Substitutions in an antibody Fv against mouse ephrin-A5

Target, the receptor-binding domain of mouse ephrin-A5 (residues unprefixed): ADRYAVYWNSSNPRFQRGDYHIDVCINDYLDVFCPHYEDSVPEDKTERYVLYMVNFDGYSACDHTSKGFKRWECNRPHSPNGPLKFSEKFQLFTPFSLGFEFRPGREYFYISSAIPDNGRRSCLKLKVFVRPTN

Starting Fv (heavy chain H: and light chain L:, each numbered sequentially): VH: EVQLVQSGAEVKKPGASVKVSCKASGYFVDEFAGHWVRQAPGQGLEWIGGISFYSGKAIYRRKFQGRVTMTADTSTSTVYMELSSLRSEDTAVYYCARTAFPYLEYWGQGTLVTVSS VL: DVQVTQSPSSLSASVGDRVTITCRSSQSLLNELGRNLLSWYLHKPGKAPQLLIYEASNRASGVPDRFSGSGSGTDFTLTISSLQPEDFATYYCMQGYKLPYTFGQGTKVEIK

Backbone model:
């Protein structure tokens, strides 16, 4: 099983190109690292985000409203324990927790909105393709 | 905006069965598992069981094993819970919840089931 | 089964008060992905329960900033920083680490 690290901030060049994607297998992992700053950085100079899983229309328009659901909140830019980290396992079936089932051959989409909301200026987006099973 | 709408209140006699429906609308509803939780008068919340919507596989709390059946109808985005051999202790509000994760994010309005002789 | 226990069972508070509710699990709720599978719910009579906090510390969509969650492993806390009139309700923690999911007994927050 592979792990993919994504640093969710606007200075990440992968996001700056607007086509950030990863291709994963079932049971691979995604680790999302929130922006994190020294205490000397004023809060109004920090990036803070809400992250959503959305459908393709939400991904294309950078619009989470009625097109998906909230996954994570990157709201502690000065956390004493370092950047907030959120992980996803791309499981096909979850018999112990009865949750979301990622399907081979499908695309899944993550976007963010800024805190406070600034329209699309801070919309970062990620596409995940789950490879077909052989 | 996931929305869950449950079937209406039921009054049943002891020994009967009840089947409660929960229809989902919104994005990703077919990827969300279904869960059932109840609250008897004066009691806390109690998880009954859950069903994987896509696979149709269900898991039940042991105390309900043998009396509860959960099913899913993918064509209507609906999950059902049937509870048999009803007793007065089964009087409760029954909630469906649908979620992608091991926390119950979206809830139906609740269905009161009253078991009385 | 995993047991979760809340404290206190009830409390009285005034608008503007800081309220703290604790939840203790009989075993660690930290999974292999580093997630604490503990969630918090608000429940008012006649209404469906409402998810407030998931994975110990993440606010659900639409939940005000005054609600925060913390803790790891077996000990968890829900904090309401400045209680509002709409916050008088019963609060539940739930472990999602292992089926069957189990709820704490509830904490009733009443107006003083």
């Amino acid at each position: 099983a592979d792990r993919y690290a994504v640093y969710w901030n606007s200075s990440n060049p992968r996001f700056q190109r607007g086509d950030y994607h990863i291709d994963v297998c079932i049971n691979d992992y995604l680790d999302v690292f929130c922006p994190h700053y020294e205490d000397s950085v004023p809060e109004d100079k920090t990036e803070r985000y809400v992250l959503y899983m959305v459908n393709f229309d939400g991904y294309s328009a950078c619009d989470h409203t009625s097109k998906g659901f909230k996954r994570w909140e990157c709201n502690r830019p000065h956390s004493p324990n370092g950047p907030l980290k959120f992980s996803e396992k791309f499981q096909l079936f979850t018999p112990f927790s009865l949750g979301f089932e990622f399907r081979p051959g499908r695309e899944y989409f993550y976007i963010s909105s800024a805190i406070p909301d600034n329209g699309r200026r801070s919309c970062l987006k990620l596409k995940v393709f789950v490879r077909p099973t052989n | 905006e996931v929305q869950l709408v449950q079937s209406g209140a039921e009054v049943k006699k002891p020994g009967a069965s009840v089947k409660v429906s929960c229809k989902a609308s919104g994005y990703f509803v077919d990827e969300f598992a279904g869960h059932w939780v109840r609250q008897a008068p004066g009691q806390g919340l109690e998880w009954i069981g859950g069903i994987s919507f896509y696979s149709g596989k269900a898991i039940y709390r042991r105390k309900f094993q043998g009396r509860v059946t959960m099913t899913a109808d993918t064509s209507t985005s609906t999950v059902y819970m049937e509870l048999s051999s009803l007793r007065s202790e089964d009087t409760a509000v029954y909630y469906c919840a649908r979620t992608a994760f091991p926390y119950l994010e979206y809830w139906g309005q609740g269905t009161l089931v009253t078991v009385s002789s | 089964d995993v047991q979760v226990t809340q404290s206190p069972s009830s409390l009285s508070a005034s608008v503007g008060d800081r309220v703290t509710i604790t939840c203790r699990s009989s075993q660690s709720l930290l999974n292999e992905l580093g997630r604490n599978l503990l969630s918090w719910y608000l429940h008012k009579p006649g209404k469906a329960p409402q998810l407030l906090i998931y994975e110990a510390s993440n606010r659900a969509s639409g939940v005000p900033d005054r609600f925060s969650g913390s803790g790891s492993g077996t000990d968890f806390t829900l904090t309401i920083s400045s209680l509002q009139p709409e916050d008088f309700a019963t609060y539940y923690c739930m472990q999602g680490y292992k089926l069957p999911y189990t709820f704490g007994q509830g904490t009733k927050v009443e107006i003083k």

All structures and effects reported here were computed with a structural model and, though plausible, have not been verified by experiment.

Trial 1 tested H:A100G+L:E32D+L:L33V. H:A100 lay against F69 and F100, sharing a backbone hydrogen bond with the latter; L:E32 grazed Y29, and L:L33 grazed Y29 and S87. Predicted binding was essentially unchanged, and the starting design remained the parent. H:G100 kept only the backbone bond, while L:D32 bonded to Y29 and K89 and L:V33 settled against Y29 and S87. Gains and losses may have cancelled.

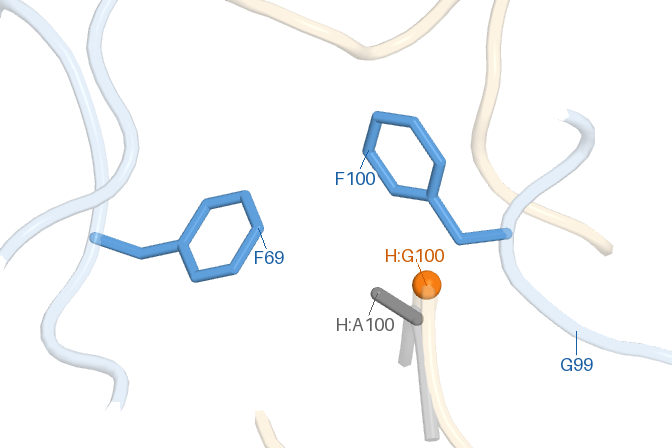
H:A100G near F69, G99 and F100, with the old side chain in gray, the new in orange and target residues in blue. Dashes in these pictures mark polar contacts in a single prediction; the text goes by what most predictions agree on, which may be fewer bonds.

In trial 2, H:G50Y replaced a glycine in marginal contact with L98. The variant was far less likely to bind, by the model, and was dropped. It could not be placed reliably on the target, possibly because this position had no room for a ring.

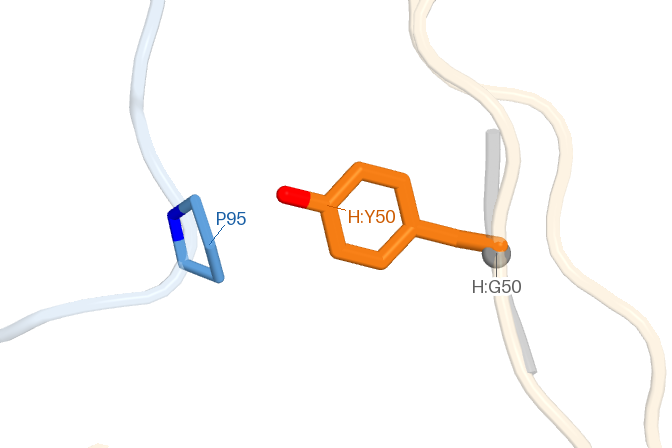
H:G50Y near P95, with the old binder laid onto the new pose.

Trial 3 introduced H:E105L where the glutamate had no lasting target contact. The substitution was expected to enhance affinity and was carried forward. H:L105 rested against F69, and H:F101 added contacts with E88 and F100. A nonpolar side chain probably suited the edge of this aromatic patch better than a carboxylate.

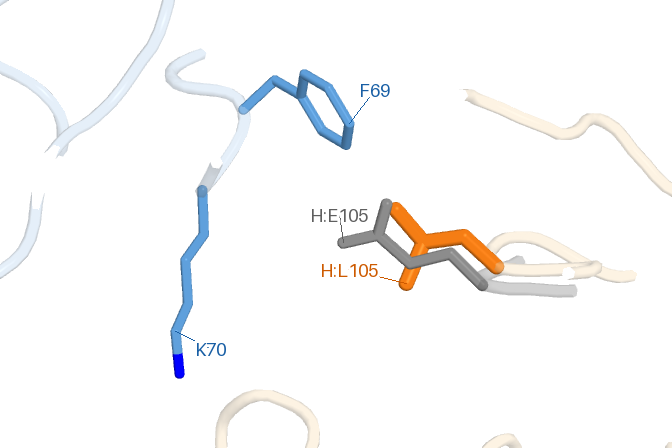
H:E105L beside F69 and K70.

Trial 4 combined H:A33R+H:A100G+L:Y97D. H:A33 contacted L98 and bonded to the G99 backbone, H:A100 met F69, and L:Y97 brushed F96. Predicted binding was much weaker, so the parent was kept. No dependable complex emerged, and this trial alone could not show which substitution was responsible.

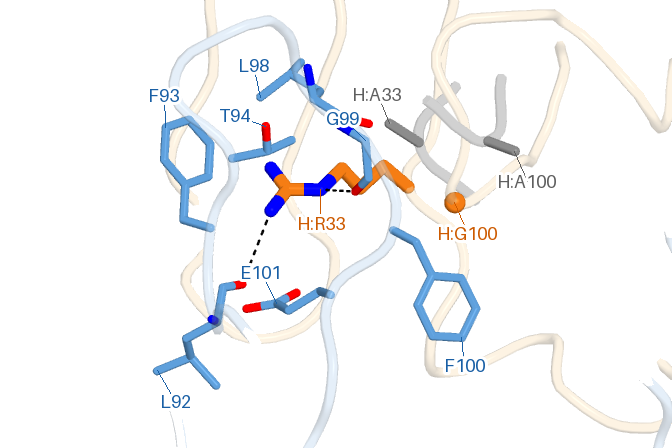
H:A33R+H:A100G with nearby target residues, including F93, L98, G99, F100 and E101.

Trial 5 made L:P100E, at a proline that did not consistently reach the target. This was expected to reduce affinity sharply and was not retained. No reliable pose was available to explain the loss, although the rigid proline may have shaped the loop for its contacting neighbours, L:L99 and L:Y101.

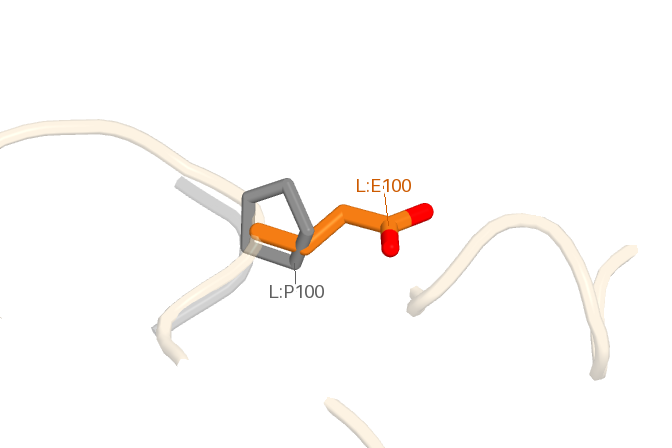
L:P100E, with the old binder laid onto the new pose and no target residue close enough to draw.

In trial 6, H:A100N+H:F101D+H:Y106V altered heavy-chain CDR3. H:A100 contacted F69, H:Y106 skimmed it, and H:F101 lay among F69, R71, E88 and F100. The model judged binding far less likely, and the parent stood. The binding mode became uncertain. Putting a charge among the target's phenylalanines was a plausible cause, though it was not tested alone.

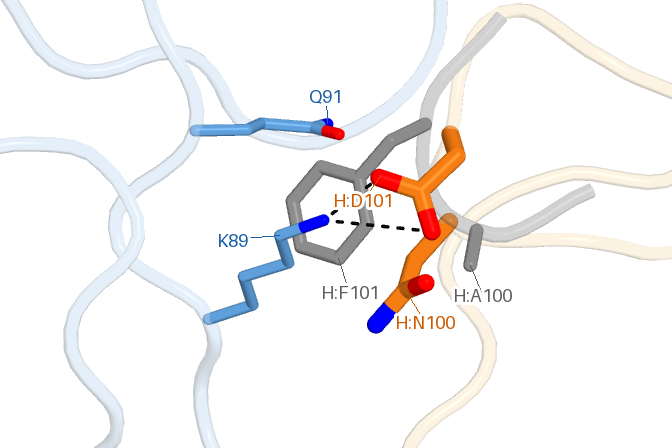
H:A100N+H:F101D near K89 and Q91, with the old binder laid onto the new pose.

Trial 7 tested H:A100P+L:G96S+L:L99K. H:A100 met F69, L:G96 grazed S97, and L:L99 covered F96, S97 and L98, with a backbone bond to F96. Predicted binding was weaker, and the set was discarded. H:P100 contacted F69 and F100 and bonded to the F100 backbone, while L:S96 had no persistent partner. L:K99 retained L98 and a bond to F96 but no longer packed against F96 or S97, which may have contributed to the loss.

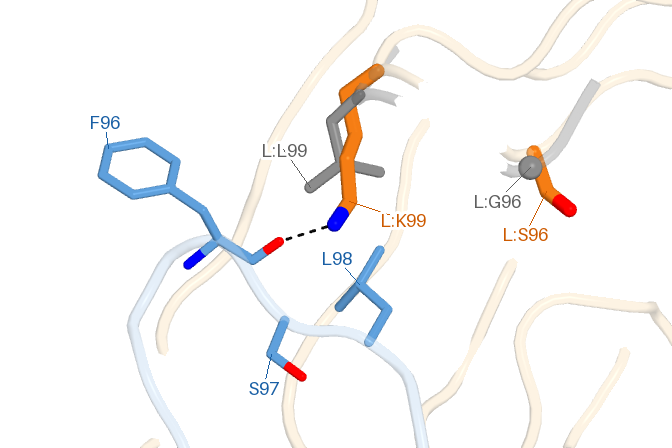
L:G96S+L:L99K beside F96, S97 and L98.

Trial 8 introduced H:Y27H+H:F28L+H:I59L. H:Y27 engaged N55 and K67, H:F28 sat against M53, V54, F69 and F100, and H:I59 met L98. The variant was probably less likely to bind, by the model, and was not adopted. H:H27 bonded to N55 and the S66 backbone, but H:L28 lost M53 and F100, and H:L59 made only glancing contacts. Thinner hydrophobic packing may have outweighed the added hydrogen bond.

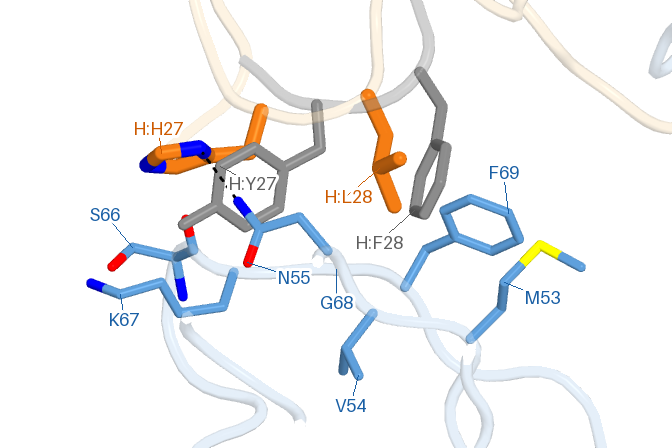
H:Y27H+H:F28L with M53 to N55 and S66 to F69.

Trial 9 examined L:Y97D alone, at the tyrosine that brushed F96. Predicted binding was far weaker than for the parent, which was retained. The complex was poorly defined. So slight a contact hardly explained this, suggesting that the ring supported the antibody's own loops or that a charge was unwelcome here. This substitution could have sufficed for the loss in trial 4.

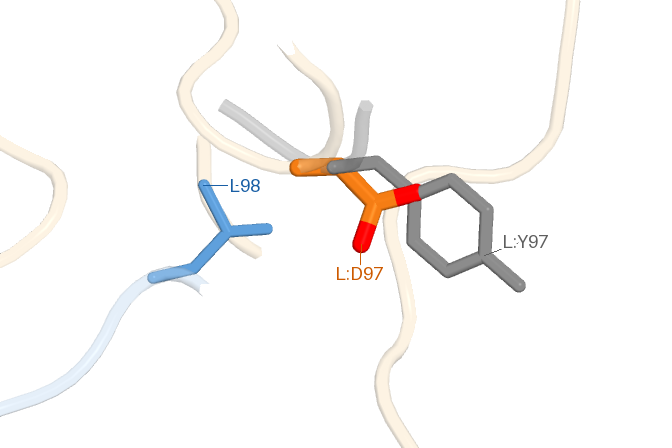
L:Y97D near L98.

In trial 10, L:Y101W enlarged a residue lying against S97. A large reduction in affinity was expected, and the tyrosine stayed. The model found no convincing pose, perhaps because the indole was too bulky to fit beside the target loop.

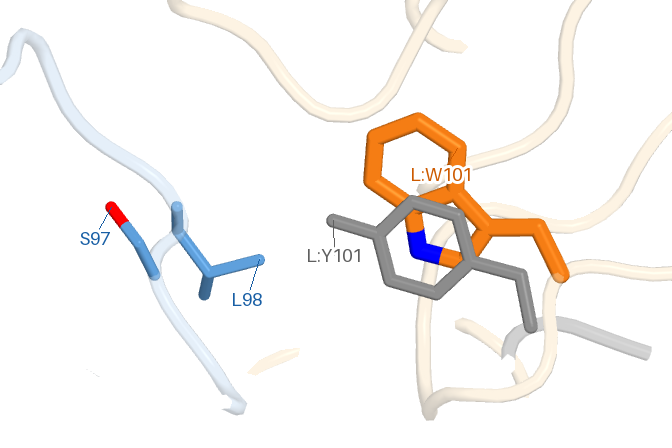
L:Y101W beside S97 and L98.

Trial 11 applied L:L99Q to the leucine covering F96, S97 and L98. By the model, binding became much less likely, and the substitution was rejected. No trustworthy contacts could be assigned. Together with the lysine in trial 7, this suggested that these largely nonpolar target residues preferred a hydrophobic partner.

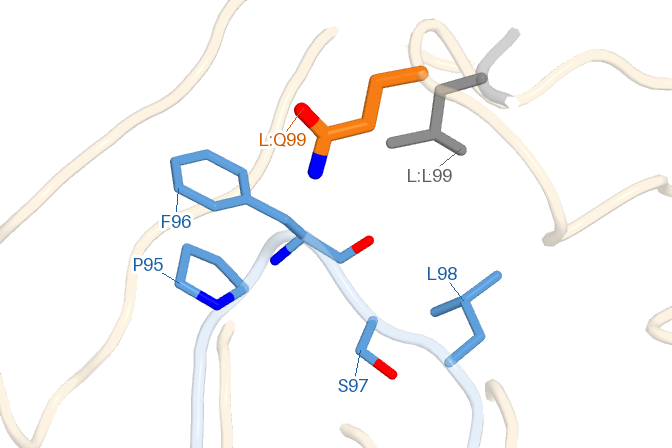
L:L99Q alongside P95, F96, S97 and L98.

Trial 12 combined H:A33R+H:A100G+H:P102N+L:N58W. H:A33 engaged L98 and G99, H:A100 met F69, H:P102 skimmed S97, and L:N58 had no regular partner. Predicted binding was stronger, and this design became the parent. H:R33 formed a salt bridge with E101, H:G100 bonded to the F100 backbone, H:N102 grazed L98, and L:W58 reached E73 and F86. The added contacts probably helped, although none could be credited separately. The two heavy-chain substitutions shared with trial 4 appeared tolerable in this setting.

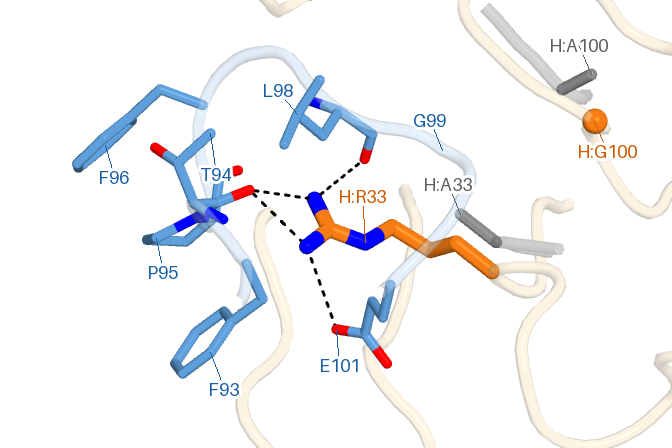
H:A33R+H:A100G with F93 to F96, L98, G99 and E101.

Trial 13 tested H:Y27S+H:F101Q+L:E32Y+L:Y101N. H:Y27 lay along S66 to G68, H:F101 contacted F69, R71, E88 and F100, L:E32 paired with K89, and L:Y101 now lacked a stable contact. The set was expected, with some doubt, to reduce affinity and was left out. H:S27 bonded to N55, H:Q101 bonded to E88 and kept F100, L:Y32 met Y29, and L:N101 met L98. The new contacts perhaps failed to repay the lost aromatic packing and salt bridge.

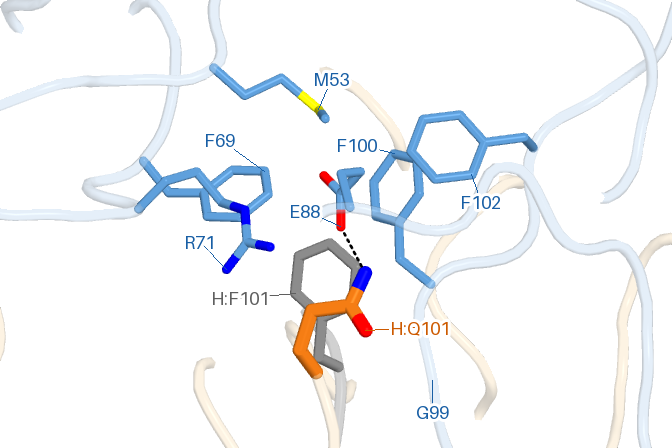
H:F101Q among target residues including F69, R71, E88 and F100.

In trial 14, H:I59S+H:G100H+L:L33H changed residues that engaged, respectively, P95, the F100 backbone, and Y29 with S87. Predicted binding was much weaker, and the parent was unchanged. The variant had no well-defined pose. Histidine may have crowded the close backbone approach at H:100, though the other substitutions also removed nonpolar contacts.

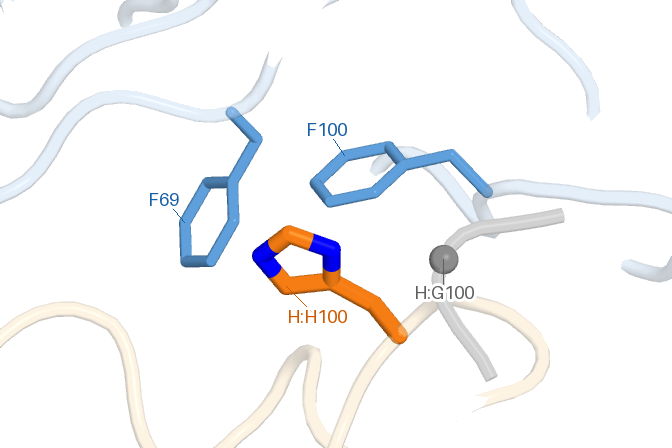
H:G100H beside F69 and F100.

Trial 15 repeated L:Y97D in the current parent, where the tyrosine lightly touched S97. The model rated the variant as probably less likely to bind, and it was not kept. L:D97 made no lasting contact, and the salt bridges from H:R33 to E101 and from L:E32 to K89 disappeared. The effect was less clear than in trial 9 but again seemed indirect.

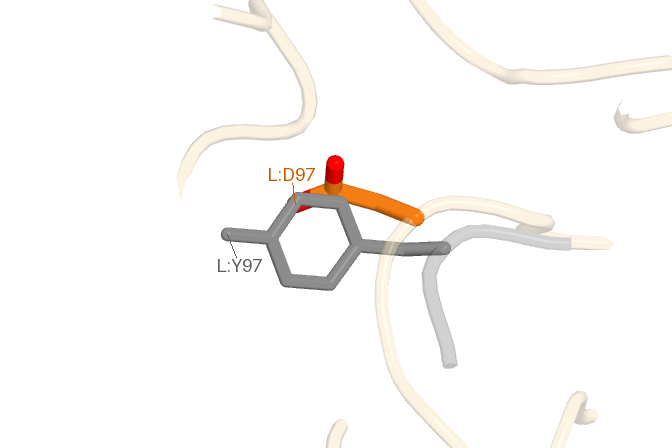
L:Y97D, with no target residue near enough to be shown.

Trial 16 introduced H:G100Y+L:E32L+L:E55W. H:G100 bonded to the F100 backbone, L:E32 paired with K89, and L:E55 just reached R71. The combination was expected to reduce affinity greatly and was discarded. No reliable complex was obtained. Crowding at H:100 was again plausible, but so was the loss of two acidic groups near basic target residues.

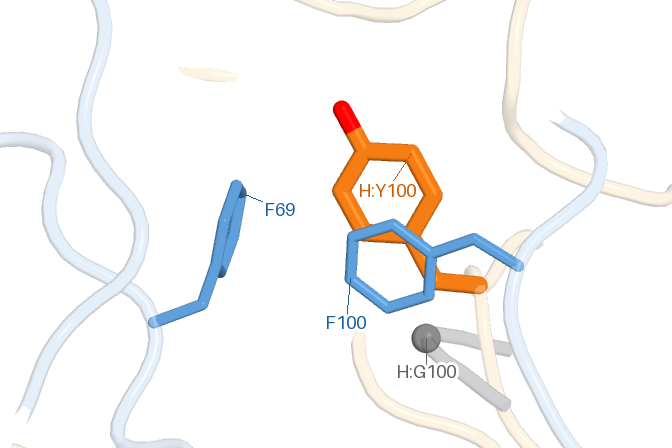
H:G100Y beside F69 and F100.

Trial 17 made H:R33A+L:E32D+L:W58N. H:R33 contacted G99 and paired with E101, L:E32 paired with K89, and L:W58 lay on E73 and F86. Predicted binding was slightly stronger, making this the new parent. H:A33 fitted against L98 and G99, L:D32 only brushed Y29, and L:N58 had no regular partner. Elsewhere, H:F28 gained Y108, H:Y54 gained L92, and L:Y54 bonded to the K70 backbone. The contacts did not clearly explain the gain, but the two salt bridges appeared dispensable.

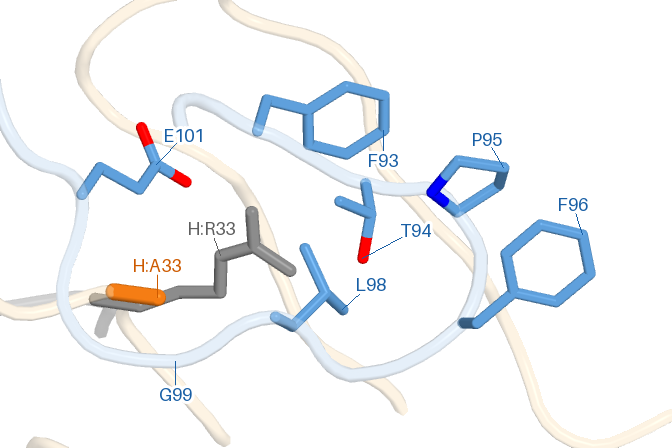
H:R33A with F93 to F96, L98, G99 and E101.

Trial 18 tested H:F53Y+H:S55K+H:N102P, at residues in faint contact with E101, F93 and S97, respectively. The variant was far less likely to bind, by the model, and the parent was retained. H:Y53 grazed R103, H:K55 grazed F93, and H:P102 met F69 and F100, but the antibody shifted and H:Y27 lost its hold on S66 to G68. Earlier parents had carried H:P102, so the cause may have lain in the other substitutions or in the combination.

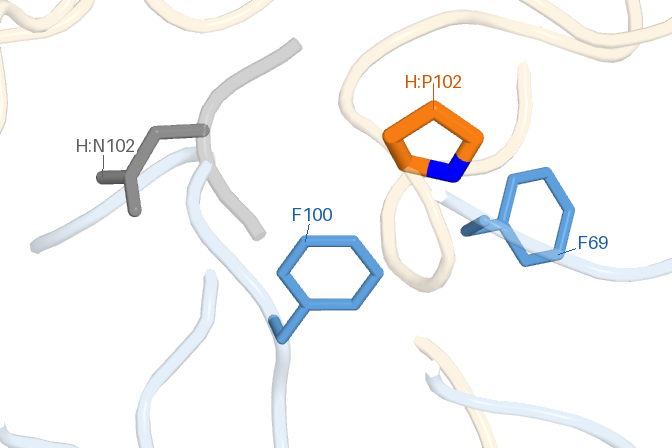
H:N102P near F69 and F100, with the old binder laid onto the new pose.

Trial 19 combined H:V29L+H:T99A+L:N58W. H:T99 rested on G99, while H:V29 and L:N58 had no consistent target contact. The set was expected to enhance affinity and was adopted. H:L29 still lacked a target partner, H:A99 lightly touched L98 to F100, and L:W58 again covered E73 and F86. The tryptophan's broad surface may have helped, but it was never tested alone, and its removal in trial 17 had accompanied a slight gain.

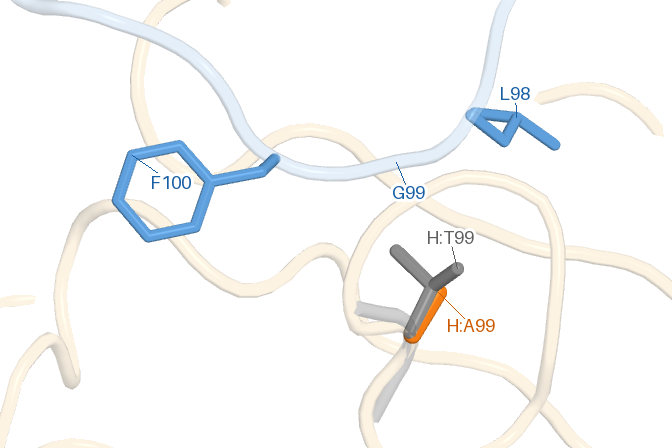
H:T99A beside L98, G99 and F100.

The design from trial 19 was the best overall, with far stronger predicted binding than the start, from which it differed by H:V29L+H:T99A+H:A100G+H:P102N+H:E105L+L:E32D+L:N58W.

Final sequence: VH: EVQLVQSGAEVKKPGASVKVSCKASGYFLDEFAGHWVRQAPGQGLEWIGGISFYSGKAIYRRKFQGRVTMTADTSTSTVYMELSSLRSEDTAVYYCARAGFNYLLYWGQGTLVTVSS VL: DVQVTQSPSSLSASVGDRVTITCRSSQSLLNDLGRNLLSWYLHKPGKAPQLLIYEASWRASGVPDRFSGSGSGTDFTLTISSLQPEDFATYYCMQGYKLPYTFGQGTKVEIK

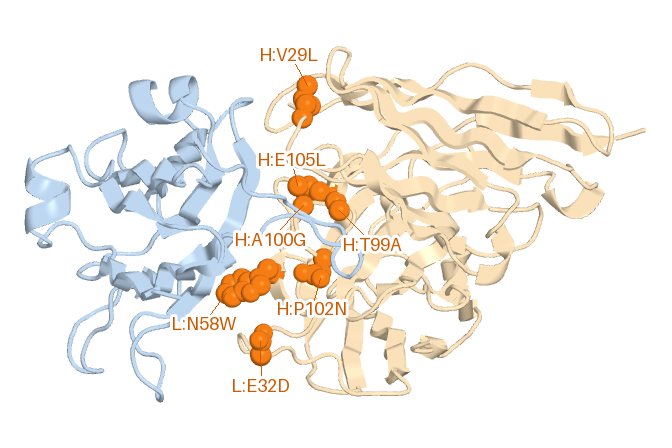
The final complex, with the target in pale blue, the binder in pale orange and side chains that differ from the start as orange spheres.

Overall, the predictions favored hydrophobic cover for two target surfaces. The patch around F69 and F100 took aromatic rings at H:28, H:32 and H:101, with leucine at H:105, the only gain traced to a single substitution. The loop from P95 to G99 took nonpolar side chains at H:33, H:59 and L:99, with a hydrogen bond from H:H35. Around these, H:Y27 lay along S66 to G68, acidic H:D30 and H:E31 faced R103 and R106, and L:W58 extended the interface to E73 and F86.

The predictions also favored keeping glycine at H:50, glycine or alanine at H:100, and L:Y97 and L:P100, despite the sparse target contacts of the last two. They argued against added bulk at H:50 or L:101 and polar side chains at L:99. On the weaker evidence of combined substitutions, they also disfavored larger residues at H:100 and the loss of the tyrosine at H:27 or the phenylalanines at H:28 and H:101.